Mutating a nanobody against a fungal AdoMet activation domain-containing protein

The target, an AdoMet activation domain-containing protein from fungi: MVKSDQDVIKDFNKTVNMTADELEKWLKLEASQNSGWSKDDGSGESVGHESGRKIIAILQKNPKKDPSKYDQDDIAHMRKVAAYNKRHLAQEEKAKQDTESNSYKSLKNWGHDAQKS

The starting nanobody, numbered sequentially along the chain: QVQLVESGGGLVRPGGSLRLSCAASGSDYDFEAMGWYRQAPGKQRELVARITFLDRTNYADSVKGRFTISRDNAKNAVYLQMNSLKPEDTAVYYCNAKEFFGNGEVYWGQGTQVTVSS

This is the structural model for those sequences.
């Protein structure tokens, strides 16, 4: 069963708790960079950084979070972000306690700052 | 524990097609990347195709335009559609995957034989 676009938008806005500004500043820091398969294929951008960059664009294009204003490419990424955050929030307890952990840093690349919740 | 199981290999004539499938079980996390490697007799294992969770793909030059990788994130599965097969594509094909989080461990399947012969 594929979640409706409306449910995806709700899940995205519930789990993405960083502003576009906060996420942009985070992605500029060296701490936000992870090793991953993308480095091995020569792309130069990790999956987490790719996601964070797309999240920033979504937030900037629709700052009022009007459900009718998201285009289909944005909803497709929001669907992946909501699914990622739902599955990986089980690691949030460690992330809340250790800002140097890979869990904390990874969730922030996907728009979720564990210290805000 | 994570297990990867490949299927879809076989014997095919040059110019033919095969579709390989790989399904993962036992993972608590999604996979950051999944891919296909191959190893022909007397040769080193080489990357064939790789796909990330966000659907970014990478192909070996020798297969571009003939092979297509895809994934189903809900099923933790990766697929390789192989068209216009050539004798030099003959190899054991291995699925691999890397989870998000963890210590960077890459999991491998046991392989499936693809033979392209007249």
């Amino acid at each position: 069963m594929v979640k409706s676009d409306q449910d995806v938008i709700k899940d995205f806005n519930k789990t993405v708790n960083m502003t576009a500004d906060e996420l942009e500043k985070w992605l500029k820091l060296e701490a936000s960079q992870n090793s991953g398969w993308s480095k091995d294929d020569g792309s130069g951008e990790s999956v987490g950084h790719e996601s964070g960059r797309k999240i920033i664009a979504i937030l900037q294009k629709n700052p009022k979070k009007d459900p009718s204003k998201y285009d289909q490419d944005d909803i497709a990424h929001m669907r992946k972000v909501a699914a990622y955050n739902k599955r990986h929030l089980a690691q949030e307890e460690k992330a809340k306690q250790d800002t140097e952990s890979n869990s904390y840093k990874s969730l922030k690349n996907w728009g979720h700052d564990a210290q805000k919740s | 524990q994570v297990q990867l199981v490949e299927s879809g290999g076989g014997l095919v004539r040059p110019g033919g097609s095969l579709r390989l499938s790989c399904a993962a079980s036992g993972s608590d996390y999604d996979f950051e990347a999944m891919g296909w490697y191959r190893q022909a007799p007397g040769k080193q294992r080489e990357l064939v195709a790789r796909i990330t969770f966000l659907d970014r793909t990478n192909y070996a030059d020798s297969v571009k335009g003939r092979f297509t990788i895809s994934r189903d994130n809900a099923k933790n599965a990766v697929y390789l559609q192989m068209n216009s097969l050539k004798p030099e594509d003959t190899a054991v094909y291995y699925c691999n995957a890397k989870e998000f989080f963890g210590n960077g461990e890459v999991y491998w399947g046991q392989g499936t034989q693809v033979t392209v012969s007249s």

Nothing was measured in the lab, and every structure and outcome here was computed.

The model said that D28Q+F53Y strengthened the interface, and this variant became the parent sequence. In CDR1, Gln28 kept the backbone hydrogen bond to the target's Arg87, while in CDR2, Tyr53 rested against the target's Tyr84 and Trp110 as the phenylalanine had. The binder's Asp30 drew closer to the target's His88, but the contacts did not single out either mutation.

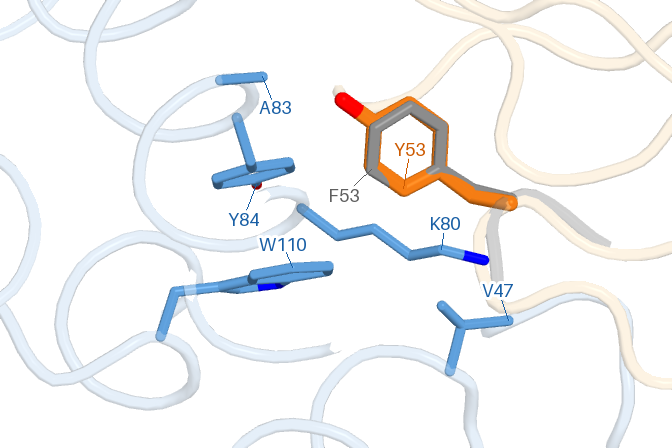
F53Y near the target's Lys80, Tyr84 and Trp110, with the old side chain gray, the new one orange and target residues blue. The close-ups each come from a single predicted structure, whose polar contacts are dashed; the discussion ignores those that don't recur across predictions.

Predicted binding after D30L was better than that of the parent sequence, and the mutation was kept. The aspartate had formed a salt bridge with the target's Arg87. Leucine instead lay against Ala83, Tyr84 and Arg87, and the binder's Tyr53 gained a hydrogen bond to the target's Lys80 backbone. Covering this helix face with a nonpolar group was apparently worth more than the charge pair.

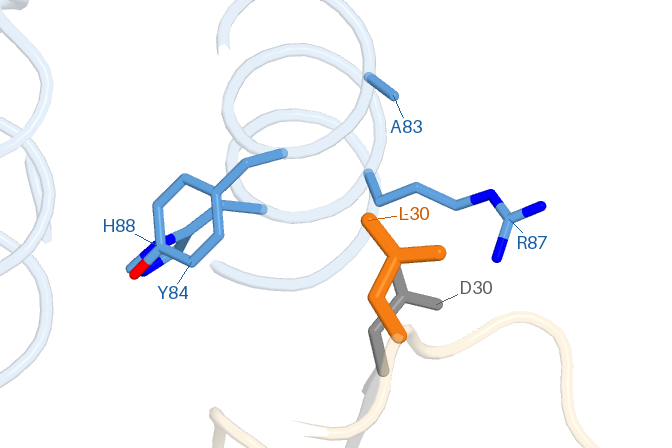
D30L beside the target's Ala83, Tyr84, Arg87 and His88.

L30R+R50P+F100L+G102D was predicted to be severely detrimental, leaving no reliable binding mode. It put a positive charge near the target's Arg87, a proline where the binder had touched Trp37, and a smaller side chain in place of the CDR3 ring against Val47, Tyr84 and Trp110. Any of these, or the new acid at 102, could have contributed.

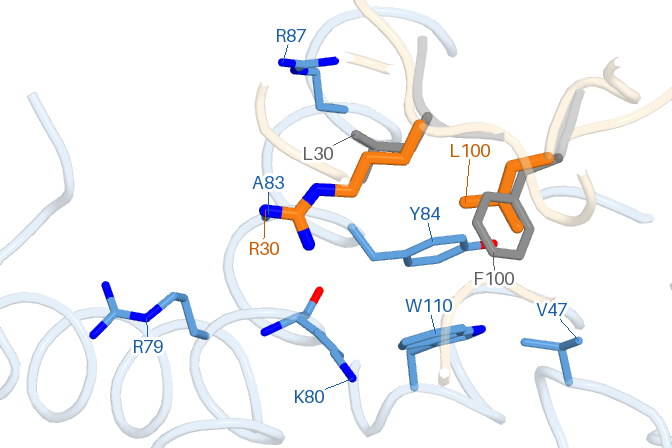
F100L and L30R laid onto the earlier design's pose, near the target's Val47, Tyr84, Arg87 and Trp110.

The R56L variant was a weaker predicted binder than the parent sequence. Arg56 in CDR2 had touched the target's Ser43 and paired with Glu50, whereas leucine only grazed Glu50. The salt bridge seemed to outweigh any repulsion from the target's nearby Arg53.

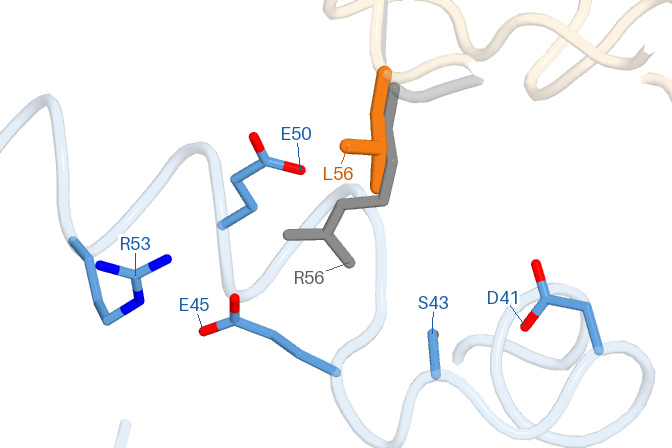
R56L near the target's Ser43, Glu50 and Arg53.

Given L54N, the nanobody was expected to bind far worse, and it could no longer be placed with confidence. Leu54 had sat among the target's Val47, Glu50, Ser51, His77 and Lys80. Despite those polar names, the site probably offers nonpolar side-chain surface, against which an amide would shed water for little return.

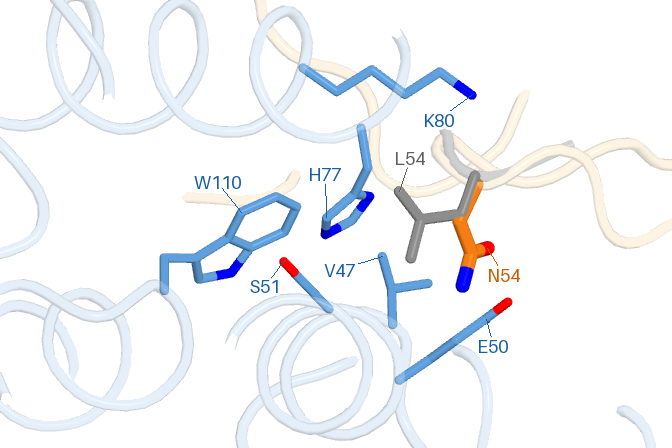
L54N laid onto the earlier design's pose, among the target's Val47, Glu50, Ser51, His77 and Lys80.

With R50L+L54F+F100E+F101Y, predicted affinity increased, and this became the parent sequence. Phe54 kept the leucine's partners and also reached the target's Trp110, while Leu50 touched Asp40 and Asp41 instead of Trp37. Glu100 gave up the old aromatic contacts but hydrogen-bonded to the backbone of the target's Val47 and Gly48, at the start of a helix, where free amide groups typically welcome a carboxylate. Tyr101 lay against the target's His88, Ser103, Ser106 and Leu107. The gain could be credited only to the set.

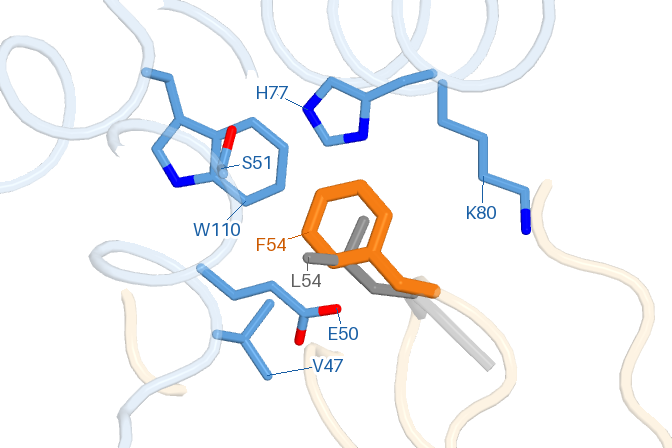
L54F among the target's Val47, Glu50, Ser51, His77, Lys80 and Trp110.

The model said that E32Q+L50M+N58H+Y101I greatly weakened the interface. The binder's Gln32 lacked the glutamate's hydrogen bond to the target's Tyr84, and His58 lacked the asparagine's bond to the Asp40 backbone. Met50 hardly reached the target, Ile101 left its Ser106 and Leu107, and the binder's Glu100 lost its bond to Val47. Several polar anchors thus went at once.

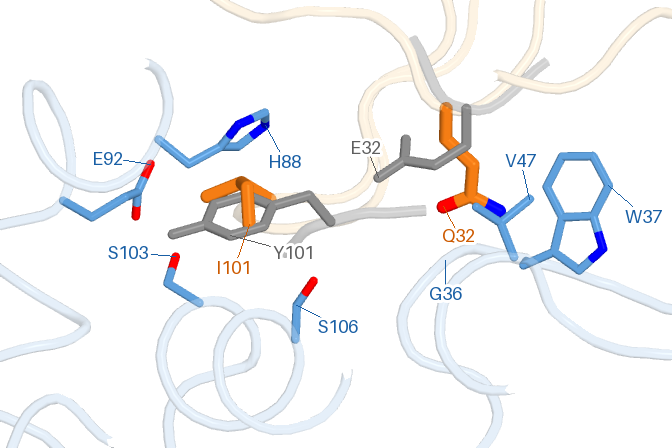
Y101I and E32Q with the target's Trp37, Val47, His88, Glu92 and Ser103.

Computed binding after Y29V was worse than that of the parent sequence. Valine still touched the target's His88 and Gln91 but could not replace the tyrosine's hydrogen bond to Glu92, suggesting that this CDR1 position benefits from reach and a polar tip.

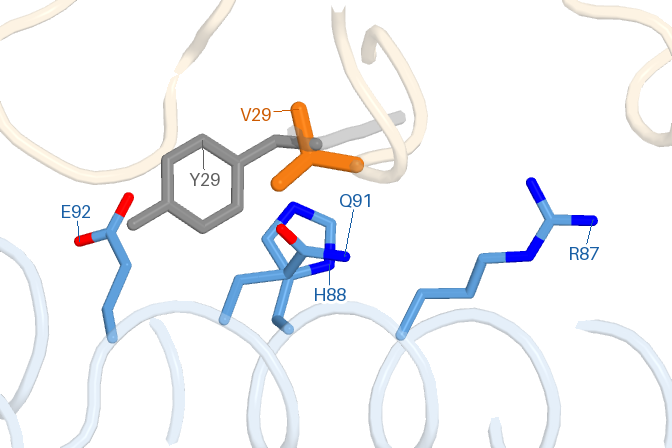
Y29V beside the target's His88, Gln91 and Glu92.

Y53P+F54V was predicted to be highly detrimental, and no trustworthy pose emerged. The two CDR2 rings had together covered the target from Val47 and Ser51 across to Lys80, Tyr84 and Trp110. Both replacements were probably too small for that surface, and proline may also have distorted the loop.

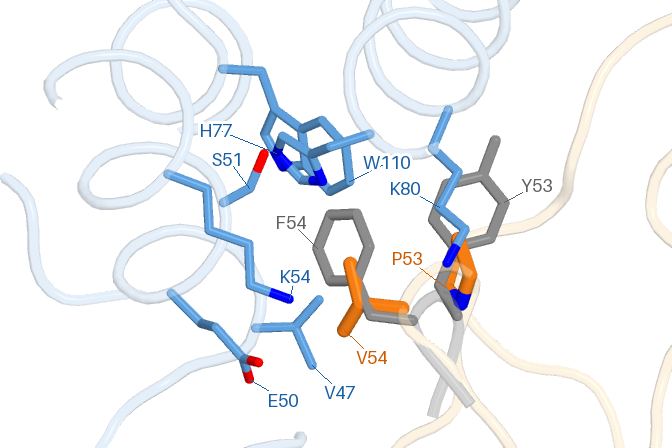
F54V and Y53P near the target's Val47, Ser51, His77, Lys80 and Trp110.

The Y29Q+Y53Q variant was a much weaker predicted binder than the parent sequence. Gln29 touched the target's Arg87 instead of His88, Gln91 and Glu92. Gln53 retained a hydrogen bond to the target's Lys80 but lost the packing against Tyr84 and Trp110. Amides seemed poor substitutes for this pair of rings, even with a new salt bridge from the binder's Glu99 to Arg87.

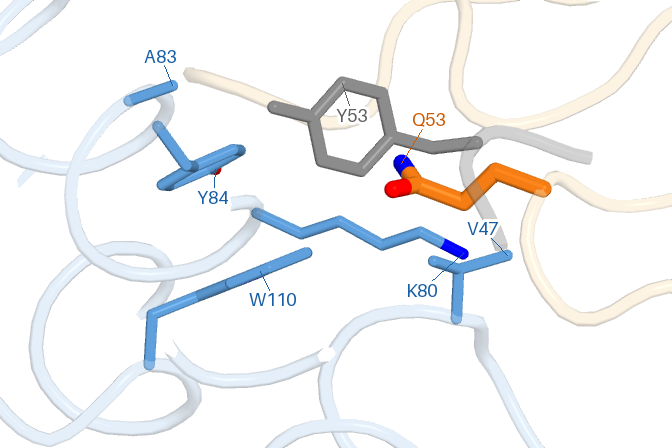
Y53Q near the target's Lys80, Tyr84 and Trp110.

Given F54L+E100F, which restored two starting residues, the nanobody was expected to bind far worse. Leu54 touched the same target residues as phenylalanine had. Phe100 returned to Val47, Tyr84 and Trp110, giving up the backbone hydrogen bonds, and the binder's Glu32 lost its hold on Tyr84. At least one of Phe54 and Glu100 therefore mattered in this background, with the contacts pointing more toward Glu100.

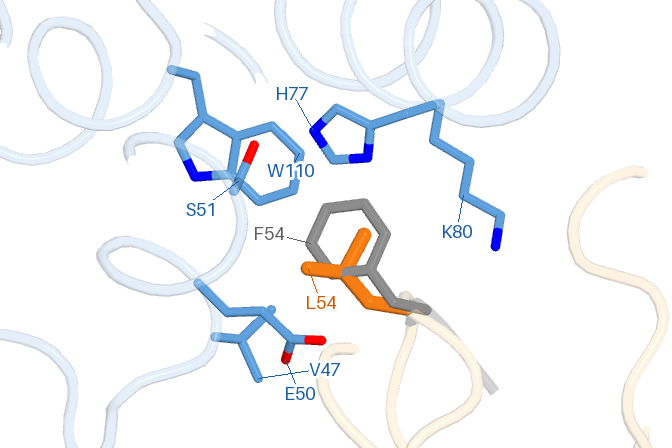
F54L among the target's Val47, Glu50, Ser51, His77, Lys80 and Trp110.

With Q28N+Y53F+E100F+N103R, predicted affinity fell sharply and the pose became uncertain. The variant removed the Tyr53 hydroxyl and the Glu100 carboxylate, shortened the binder side chain against the target's Gln91, and replaced the asparagine that had bonded to the target's Asn102. The individual costs could not be separated.

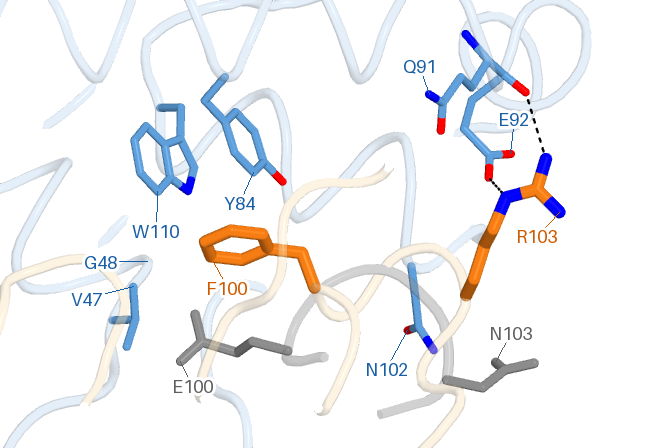
E100F and N103R near the target's Val47, Gly48, Tyr84, Asn102 and Trp110.

The model said that Y53N alone badly weakened the interface, leaving no dependable pose. Tyr53 had packed against the target's Lys80, Tyr84 and Trp110 and bonded to the backbone of the first two. Asparagine was presumably too short and polar to do both jobs.

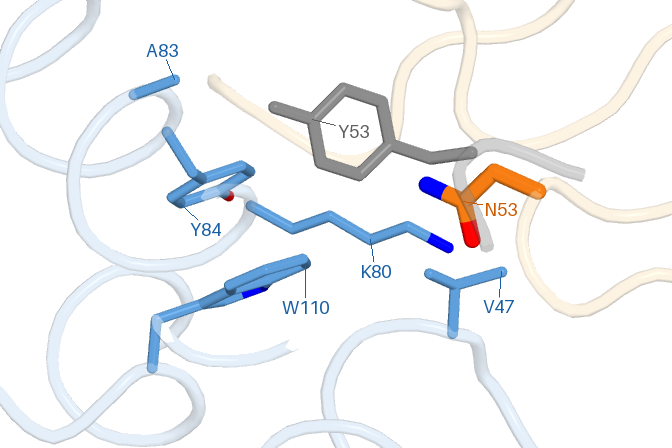
Y53N near the target's Lys80, Tyr84 and Trp110.

Predicted binding after A33L was on par with that of the parent sequence, which was retained. This CDR1 position exchanged a contact with the target's Trp37 for one with Asp41, so there seemed to be room for a larger side chain but no reward.

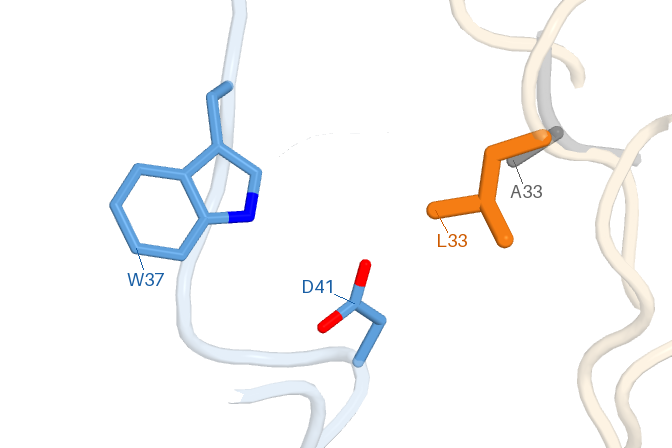
A33L beside the target's Trp37 and Asp41.

Y53F+F54L+E100F+Y101F, all returns to starting residues, was predicted to be strongly detrimental. Leu54 kept its neighbors, but Phe53 and Phe100 made none of their predecessors' hydrogen bonds to the target backbone, and Phe101 left the target's Ser103, Ser106 and Leu107. Nonpolar packing alone apparently could not make up the loss.

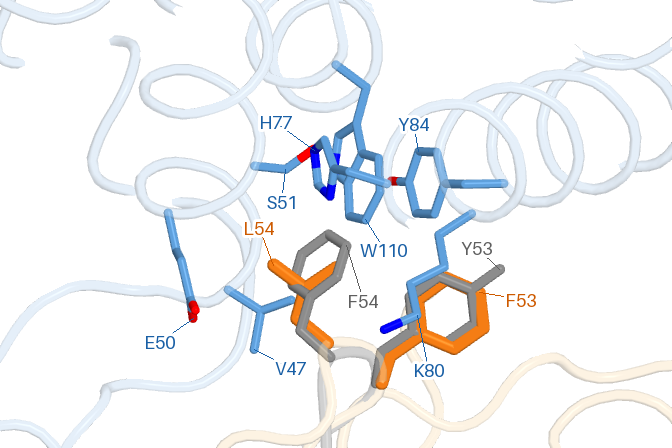
F54L and Y53F with the target's Val47, His77, Lys80, Tyr84 and Trp110.

The S27Y+E32V+Y53W+G102N variant was a far weaker predicted binder than the parent sequence. Tyr27 lost the backbone hydrogen bond to the target's Arg87, Val32 the bond to Tyr84, and the binder's new Asn102 the backbone bond to Ser106. Trp53 still packed broadly and bonded to the target's Lys80, so the damage may have lain elsewhere.

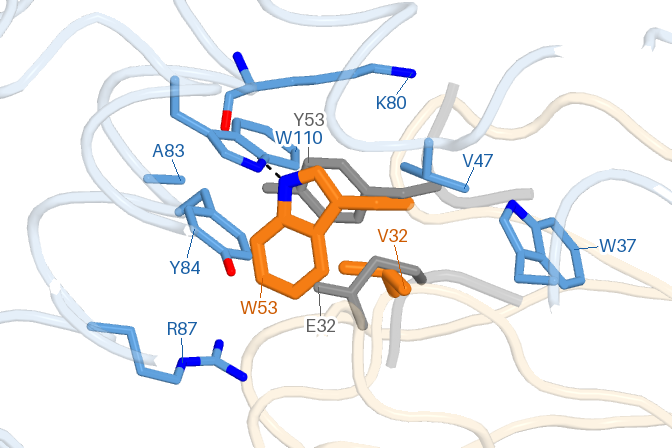
Y53W and E32V with the target's Trp37, Val47, Lys80, Tyr84 and Trp110.

Given Q28H+L30D, the nanobody was expected to bind much worse. His28 lost the backbone bond to the target's Arg87 and only brushed Gln91. Asp30 recovered its salt bridge with Arg87 and a hydrogen bond to His88, but both it and the binder's Glu32 were now out of contact with Tyr84. This agreed with the earlier preference for leucine, though His28 may have shared the cost.

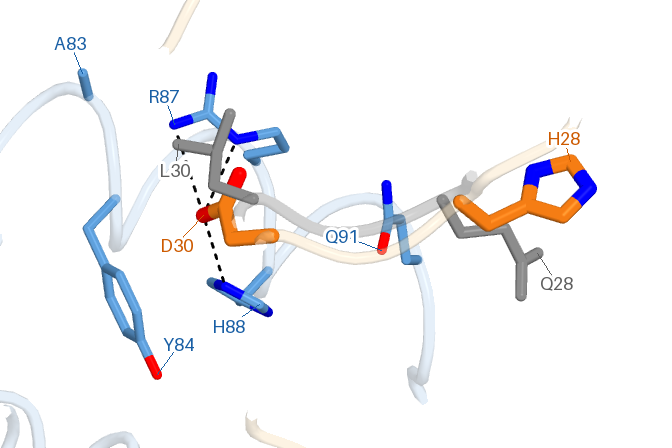
L30D and Q28H beside the target's Tyr84, Arg87, His88 and Gln91.

With Y29I+L30E, predicted affinity dropped steeply. Ile29 made no lasting contact with the target. Glu30 touched the target's Tyr84, paired with Arg87 and bonded to His88, yet the binder's Glu32 again lost Tyr84. The new polar contacts evidently did not compensate, although neither mutation could be blamed alone.

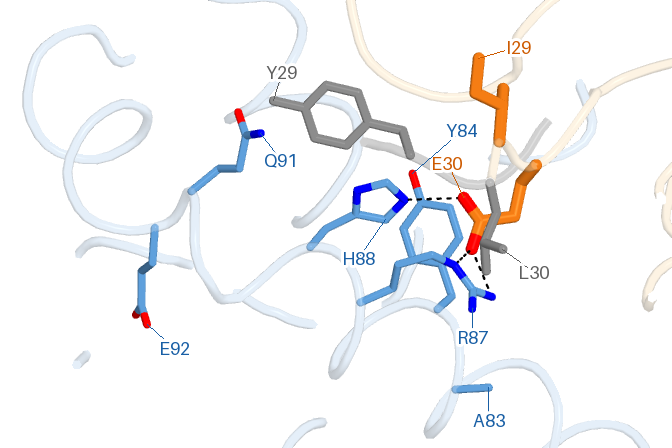
L30E and Y29I beside the target's Tyr84, Arg87, His88, Gln91 and Glu92.

The best design overall was D28Q+D30L+R50L+F53Y+L54F+F100E+F101Y, with a confidently modelled interface and far better predicted binding than the start. Its sequence was: QVQLVESGGGLVRPGGSLRLSCAASGSQYLFEAMGWYRQAPGKQRELVALITYFDRTNYADSVKGRFTISRDNAKNAVYLQMNSLKPEDTAVYYCNAKEEYGNGEVYWGQGTQVTVSS

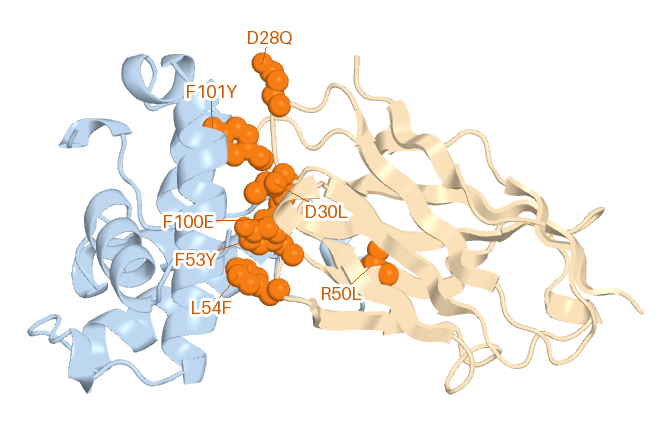
The final complex, with the target pale blue, the binder pale orange and the side chains that differ from the start as orange spheres.

For this target, the predictions favored a CDR2 core with tyrosine at 53, against the target's Lys80, Tyr84 and Trp110, and a large hydrophobic residue at 54, phenylalanine in the best design, between Val47 and His77. Beside these, they favored arginine at 56 to pair with the target's Glu50. In CDR1 they preferred tyrosine at 29, reaching the target's Glu92, and leucine at 30, over Tyr84 and Arg87, while position 33 tolerated either alanine or leucine. Support for the binder's Glu100 against the Val47 and Gly48 backbone, Glu32 against Tyr84, and Tyr101 against His88 and Leu107 came only from combined mutations.

The predictions argued against small or amide side chains at 53 and 54, branched aliphatic ones at 29, and giving up the positive charge at 56. They also disfavored a charged residue at 30, even one pairing with the target's Arg87, and variants that traded hydrogen bonds to the target backbone for nonpolar contact alone.